Researcher: The target is a DUF1876 domain-containing protein from Actinomycetes: MDGKNWSVDISIDEHDTQTRSTARLHTVESTIVGVGLARRNPVDRNVPSIGDELATARALADLAHQLIDSTVGDIEAVTHARAHLTQ

The starting minibinder has 63 residues: MPMTDDELWDALQAVWDARVVGGRADDPGLRRRARELIEEFRRYDGWSDDVEDVARLVERALR

Predicted complex (target, then binder):
Amino acid sequence: MDGKNWSVDISIDEHDTQTRSTARLHTVESTIVGVGLARRNPVDRNVPSIGDELATARALADLAHQLIDSTVGDIEAVTHARAHLTQ
Amino acid sequence: MPMTDDELWDALQAVWDARVVGGRADDPGLRRRARELIEEFRRYDGWSDDVEDVARLVERALR
Repeated sequence: MDGKNWSVDISIDEHDTQTRSTARLHTVESTIVGVGLARRNPVDRNVPSIGDELATARALADLAHQLIDSTVGDIEAVTHARAHLTQ
Repeated sequence: MPMTDDELWDALQAVWDARVVGGRADDPGLRRRARELIEEFRRYDGWSDDVEDVARLVERALR
């Protein structure tokens, strides 16, 4: 089996006014971190999963953007030109 | 009239969502709006920790 395995850890911190979700992508060489925030409304405290889900979705989206940005930066360093990922 | 703490948080989060969830990272108008909000954040003191948190995320995204 020649597959490569990466993992993502998600931590959710529910504070009085704001929920923060942190997604950590563990690769062989590095850890890339995405963060998402959601405001806690008093009217939403009876549905706590809304804040958890929204913050986590934002964290995962942030992680994806950072991963793409990392790839672009690596290609530019090698080629000394603006890199384009496959269209 | 300066923005309130809640207004700045909402505006910063909206820009973040448009960039990250909506896939509009390269929209020049969105980037200009983000810079304007960060300038407001930097111009005054006393913002909540919540505003500081979202502002730092937006600042990172402007790179």

Where do they meet?

Modeller: Binder helices 1 and 3 cover a target helix bearing R58, A61 and D62, strands bearing Q18, R20, V35, L37 and R39, and loop residue T17. All structures and outcomes here are computed predictions, untested by experiment.

Researcher: Take binder substitutions R to N at position 19 and D to H at 50. R19, in helix 1, grazes target H65 and D69; D50, in helix 3, hydrogen-bonds to target T17, touches Q18 and salt-bridges R39. Is complex formation favoured?

Modeller: It is predicted to be strongly disfavoured, with no reliable pose. Losing the salt bridge may matter, but the substitutions cannot be separated. The start remains the current lead.

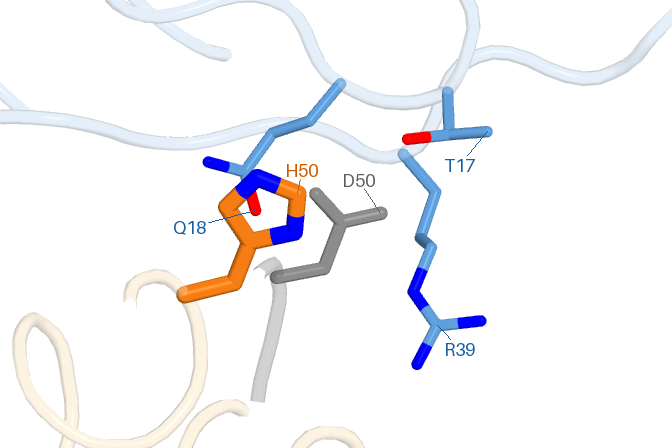
D to H at binder position 50 near target T17, Q18 and R39, with the old side chain gray, the new orange and target residues blue. These views use one predicted model apiece and draw its polar contacts as dashes; the discussion ignores those that don't recur across predictions.

Researcher: Evaluate W to A at 9 and V to E at 21, in helix 1. W9 hydrogen-bonds to target Q18 and lies against R39; V21 has no steady partner.

Modeller: This probably underperforms the current lead. Its placement is uncertain, though alanine presumably cannot replace the large indole ring.

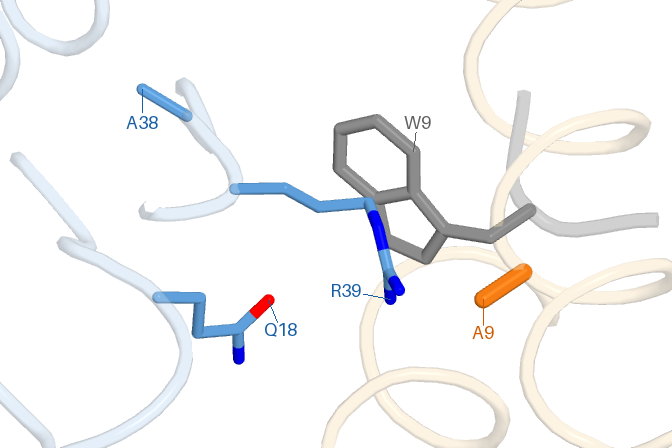
W to A at 9, near target Q18, A38 and R39.

Researcher: Do V to N at 20 and D to K at 50 strengthen binding? V20, in helix 1, rests against target A61 and D62; D50 pairs with R39.

Modeller: No, predicted binding is much weaker, and no dependable pose emerges. Lysine may repel target R39, and asparagine may be too polar beside A61.

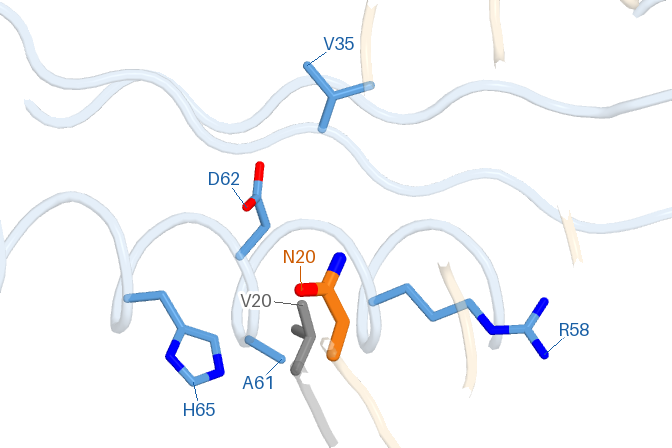
V to N at 20, near target A61 and D62.

Researcher: In helix 3, L57 contacts target V35 and L37, and R60 salt-bridges D62. Do L to F at 57 and R to T at 60 favour the complex?

Modeller: The prediction disfavours it. F57 keeps the same partners, while T60 has no stable contact. The lost charge pair or the bulkier ring could be responsible.

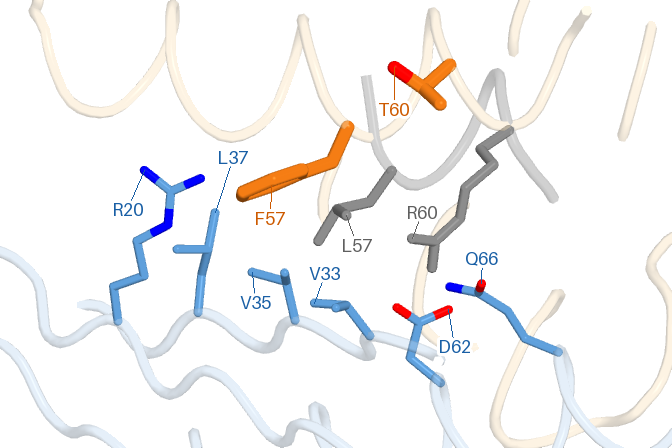
L to F at 57 and R to T at 60, near target V35, L37 and D62.

Researcher: How do R to Y at 19 and V to I at 20 compare? R19 skims target H65 and D69; V20 meets A61 and D62.

Modeller: This design probably outperforms the start and becomes the current lead. Y19 settles against target H65, and I20 reaches R58 as well as A61 and D62. Fuller packing plausibly helps, though neither substitution earns the credit alone.

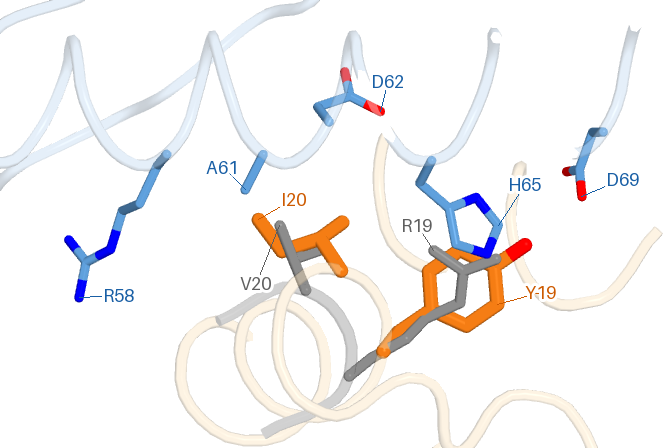
R to Y at 19 and V to I at 20, near target R58, A61, D62 and H65.

Researcher: Does D to W at 50 alone tighten the hold? The aspartate engages target T17, Q18 and R39.

Modeller: No, modelled binding weakens. Tryptophan touches those residues without the hydrogen bond or salt bridge. Binder D10 replaces D5 in pairing with target R39, and binder W9 loses its hydrogen bond to Q18. Bulk seems a poor replacement for polar bonds here.

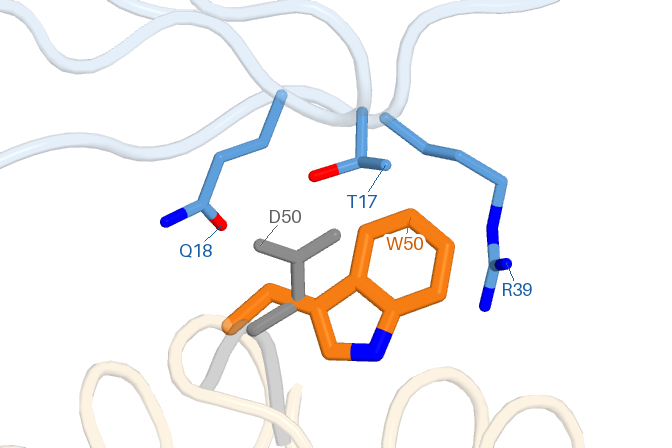
D to W at 50, near target T17, Q18 and R39.

Researcher: Is association favoured by M to S at 1 and D to E at 53? Loop residue M1 has no lasting contact; D53, in helix 3, hydrogen-bonds to target Q18 and salt-bridges R20.

Modeller: It is favoured in the prediction, and both substitutions enter the current lead. S1 stays unengaged, while E53 keeps those bonds and also leans on target R20 and L37. Its extra methylene may improve the fit, although this step does not isolate it.

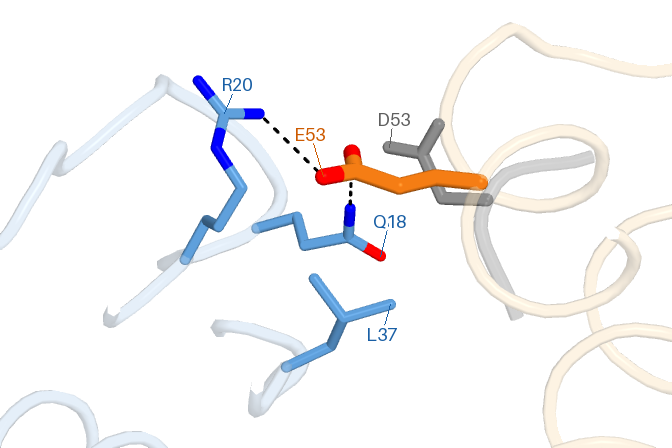
D to E at 53, near target Q18, R20 and L37.

Researcher: Evaluate A to T at 25 with D to W at 50. Loop residue A25 brushes target H65; D50 bonds to T17 and R39.

Modeller: It probably falls far below the current lead. T25 still brushes H65, while W50 meets target H15 and Q18 without aspartate's bonds. Binder D10 again displaces D5, I20 leaves target D62, and E53 loses its hydrogen bond to Q18. The disruption may therefore spread beyond position 50.

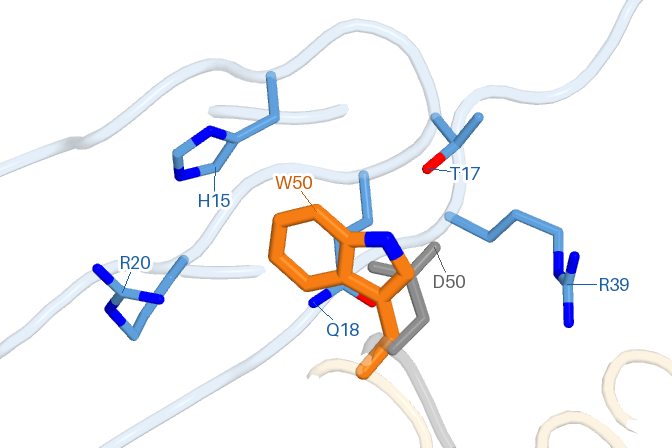
D to W at 50, near target H15, T17, Q18 and R39.

Researcher: Does Y to M at 19 strengthen binding? In the current lead, Y19 only grazes target H65.

Modeller: Yes, predicted binding strengthens, making this the current lead. M19 has no steady target contact, so its own contacts do not explain the gain. Elsewhere, binder W16 reaches target R58, I20 trades R58 for H65, R60 hydrogen-bonds to the V33 backbone, and W9 leaves A38. The benefit may be indirect.

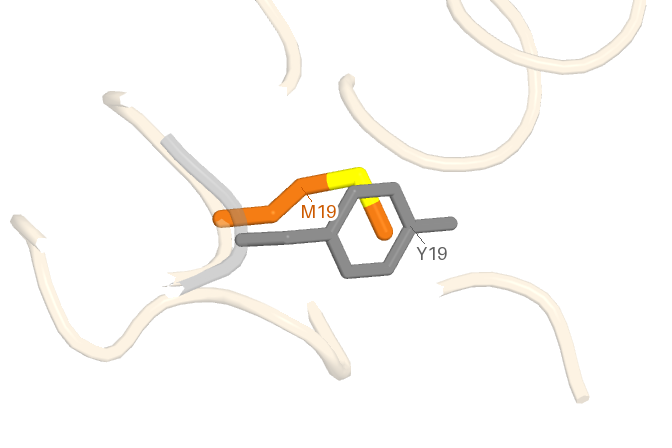
Y to M at 19, with no target residue close enough to draw.

Researcher: Do V to L at 21 and L to F at 57 favour the complex? V21 lightly touches target R58 and A61; L57 sits against V35 and L37.

Modeller: It is computed to be strongly disfavoured. L21 rests on target A61 and F57 keeps leucine's partners, but binder R60 loses target V33 and Q66. Either larger side chain might disturb how the helices sit.

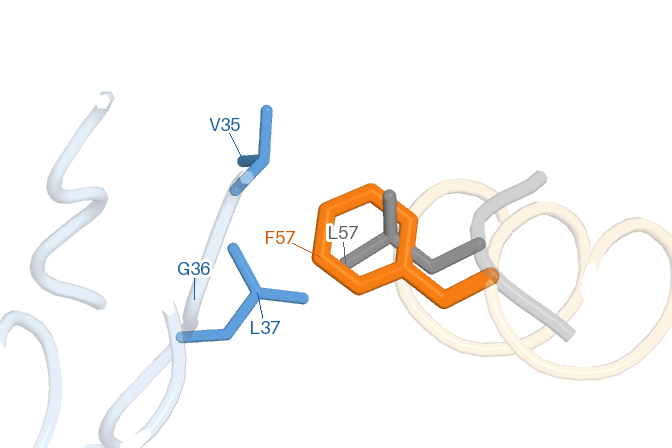
L to F at 57, near target V35, G36 and L37.

Researcher: Assess I to P at 20 and A to E at 25. I20 contacts target A61, D62 and H65; A25 skims H65.

Modeller: This probably underperforms by a wide margin. The pose shifts, P20 merely grazes target H65, and E25 finds no partner. Proline likely distorts helix 1 while removing useful packing.

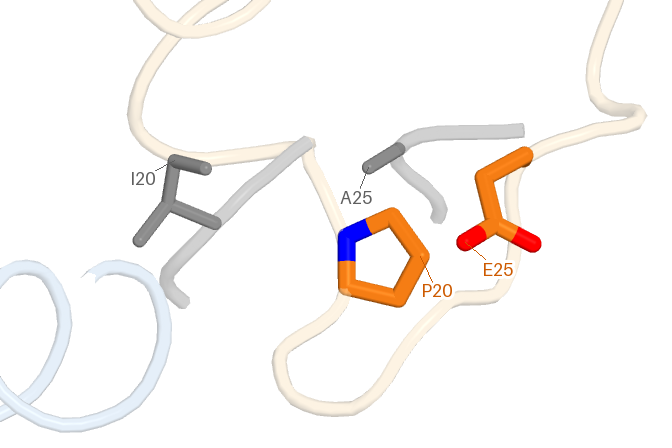
I to P at 20 and A to E at 25, with the old binder laid onto the new pose and no target residue close enough to draw.

Researcher: Do Q to E at 13 and D to S at 50 improve the grip? Q13, in helix 1, lies against target R58; D50 engages T17, Q18 and R39.

Modeller: No, expected binding is far weaker. E13 gains a salt bridge to target R58 and S50 retains T17 and Q18, but binder positions 5 and 50 both lose their bridges to R39. The new charge pair apparently cannot compensate.

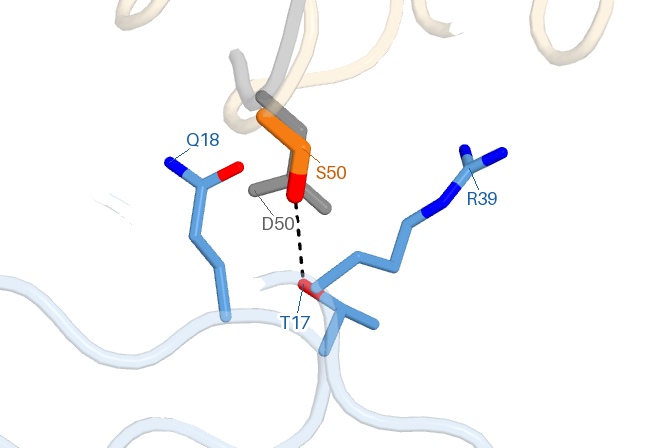
D to S at 50, near target T17, Q18 and R39.

Researcher: Starting from those same contacts, is formation favoured by Q to F at 13 and D to L at 50?

Modeller: The prediction strongly disfavours it. F13 touches target L37 and R58, while L50 keeps only Q18, and binder D10 takes over from D5 at R39. Added hydrophobic contact seems not to repay the lost polar bonds.

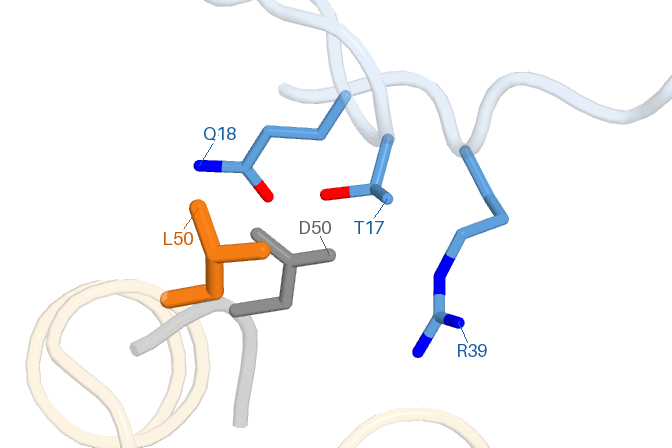
D to L at 50, near target T17, Q18 and R39.

Researcher: Evaluate D to A at 17 and A to G at 25. D17, in helix 1, salt-bridges target R58; A25 brushes H65.

Modeller: It probably does far worse than the current lead. Neither new residue holds a contact, and binder R60 loses target V33 and Q66. The missing salt bridge is a likely cause, though glycine could also loosen the loop.

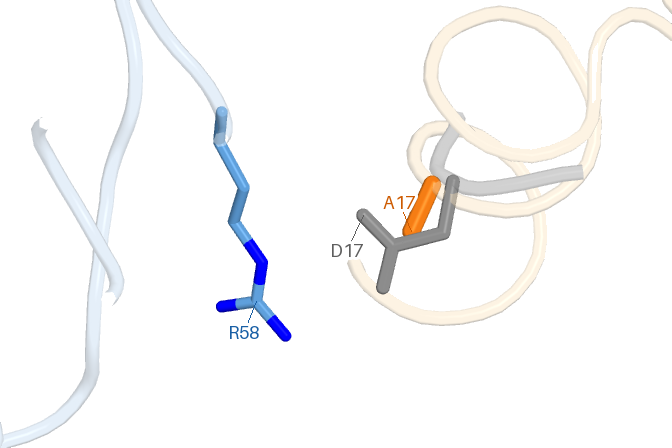
D to A at 17, near target R58.

Researcher: Do Q to Y at 13 and D to Y at 50 strengthen binding? Q13 meets target R58; D50 meets T17, Q18 and R39.

Modeller: No, modelled binding drops sharply. With no trustworthy pose, crowding and lost charge are only possible explanations.

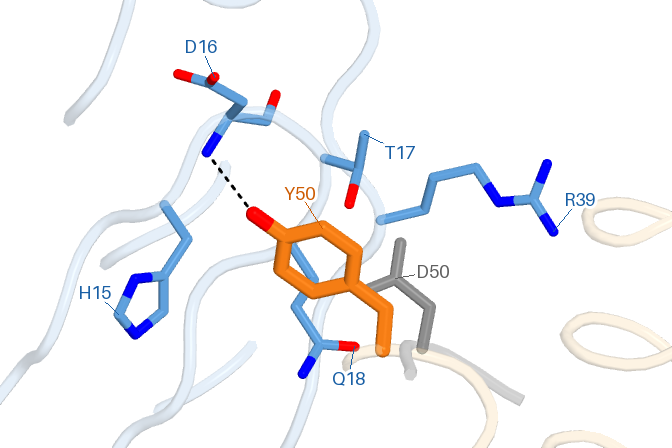
D to Y at 50, near target T17, Q18 and R39.

Researcher: Is the complex favoured by D to E at 17 and V to F at 54? D17 pairs with target R58; V54, in helix 3, touches L37.

Modeller: It is predicted to be heavily disfavoured. E17 and F54 preserve those interactions, so the contacts do not explain it. Either side chain may simply be too large.

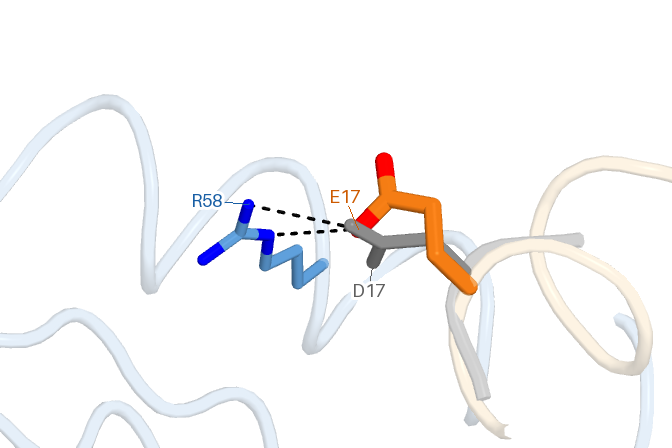
D to E at 17, near target R58.

Researcher: Which design is best overall?

Modeller: The one carrying S1, M19, I20 and E53, predicted to be far better than the start, with a confident interface: SPMTDDELWDALQAVWDAMIVGGRADDPGLRRRARELIEEFRRYDGWSDDVEEVARLVERALR

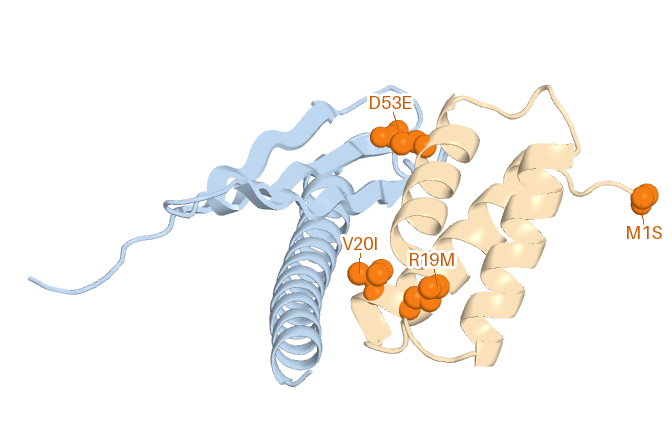
The whole final complex, with the target pale blue, the binder pale orange and side chains that differ from the start as orange spheres.

Researcher: What does this target want from a binder?

Modeller: The predictions favour acids facing its arginines: binder D5, D6 and D50 at target R39, D17 at R58, and E53 at R20. Binder R60 supplies the opposite charge for target D62. They also favour tryptophans at binder positions 9 and 16, isoleucine at 20 against the target helix, and modest aliphatic side chains at 54 and 57 over the strand bearing V35 and L37.

Above all, they favour keeping aspartate at 50, since every design replacing it fares worse. They also argue against proline at 20, phenylalanine at 54 or 57, and trimming W9, D17 or R60, although those warnings rest on paired substitutions.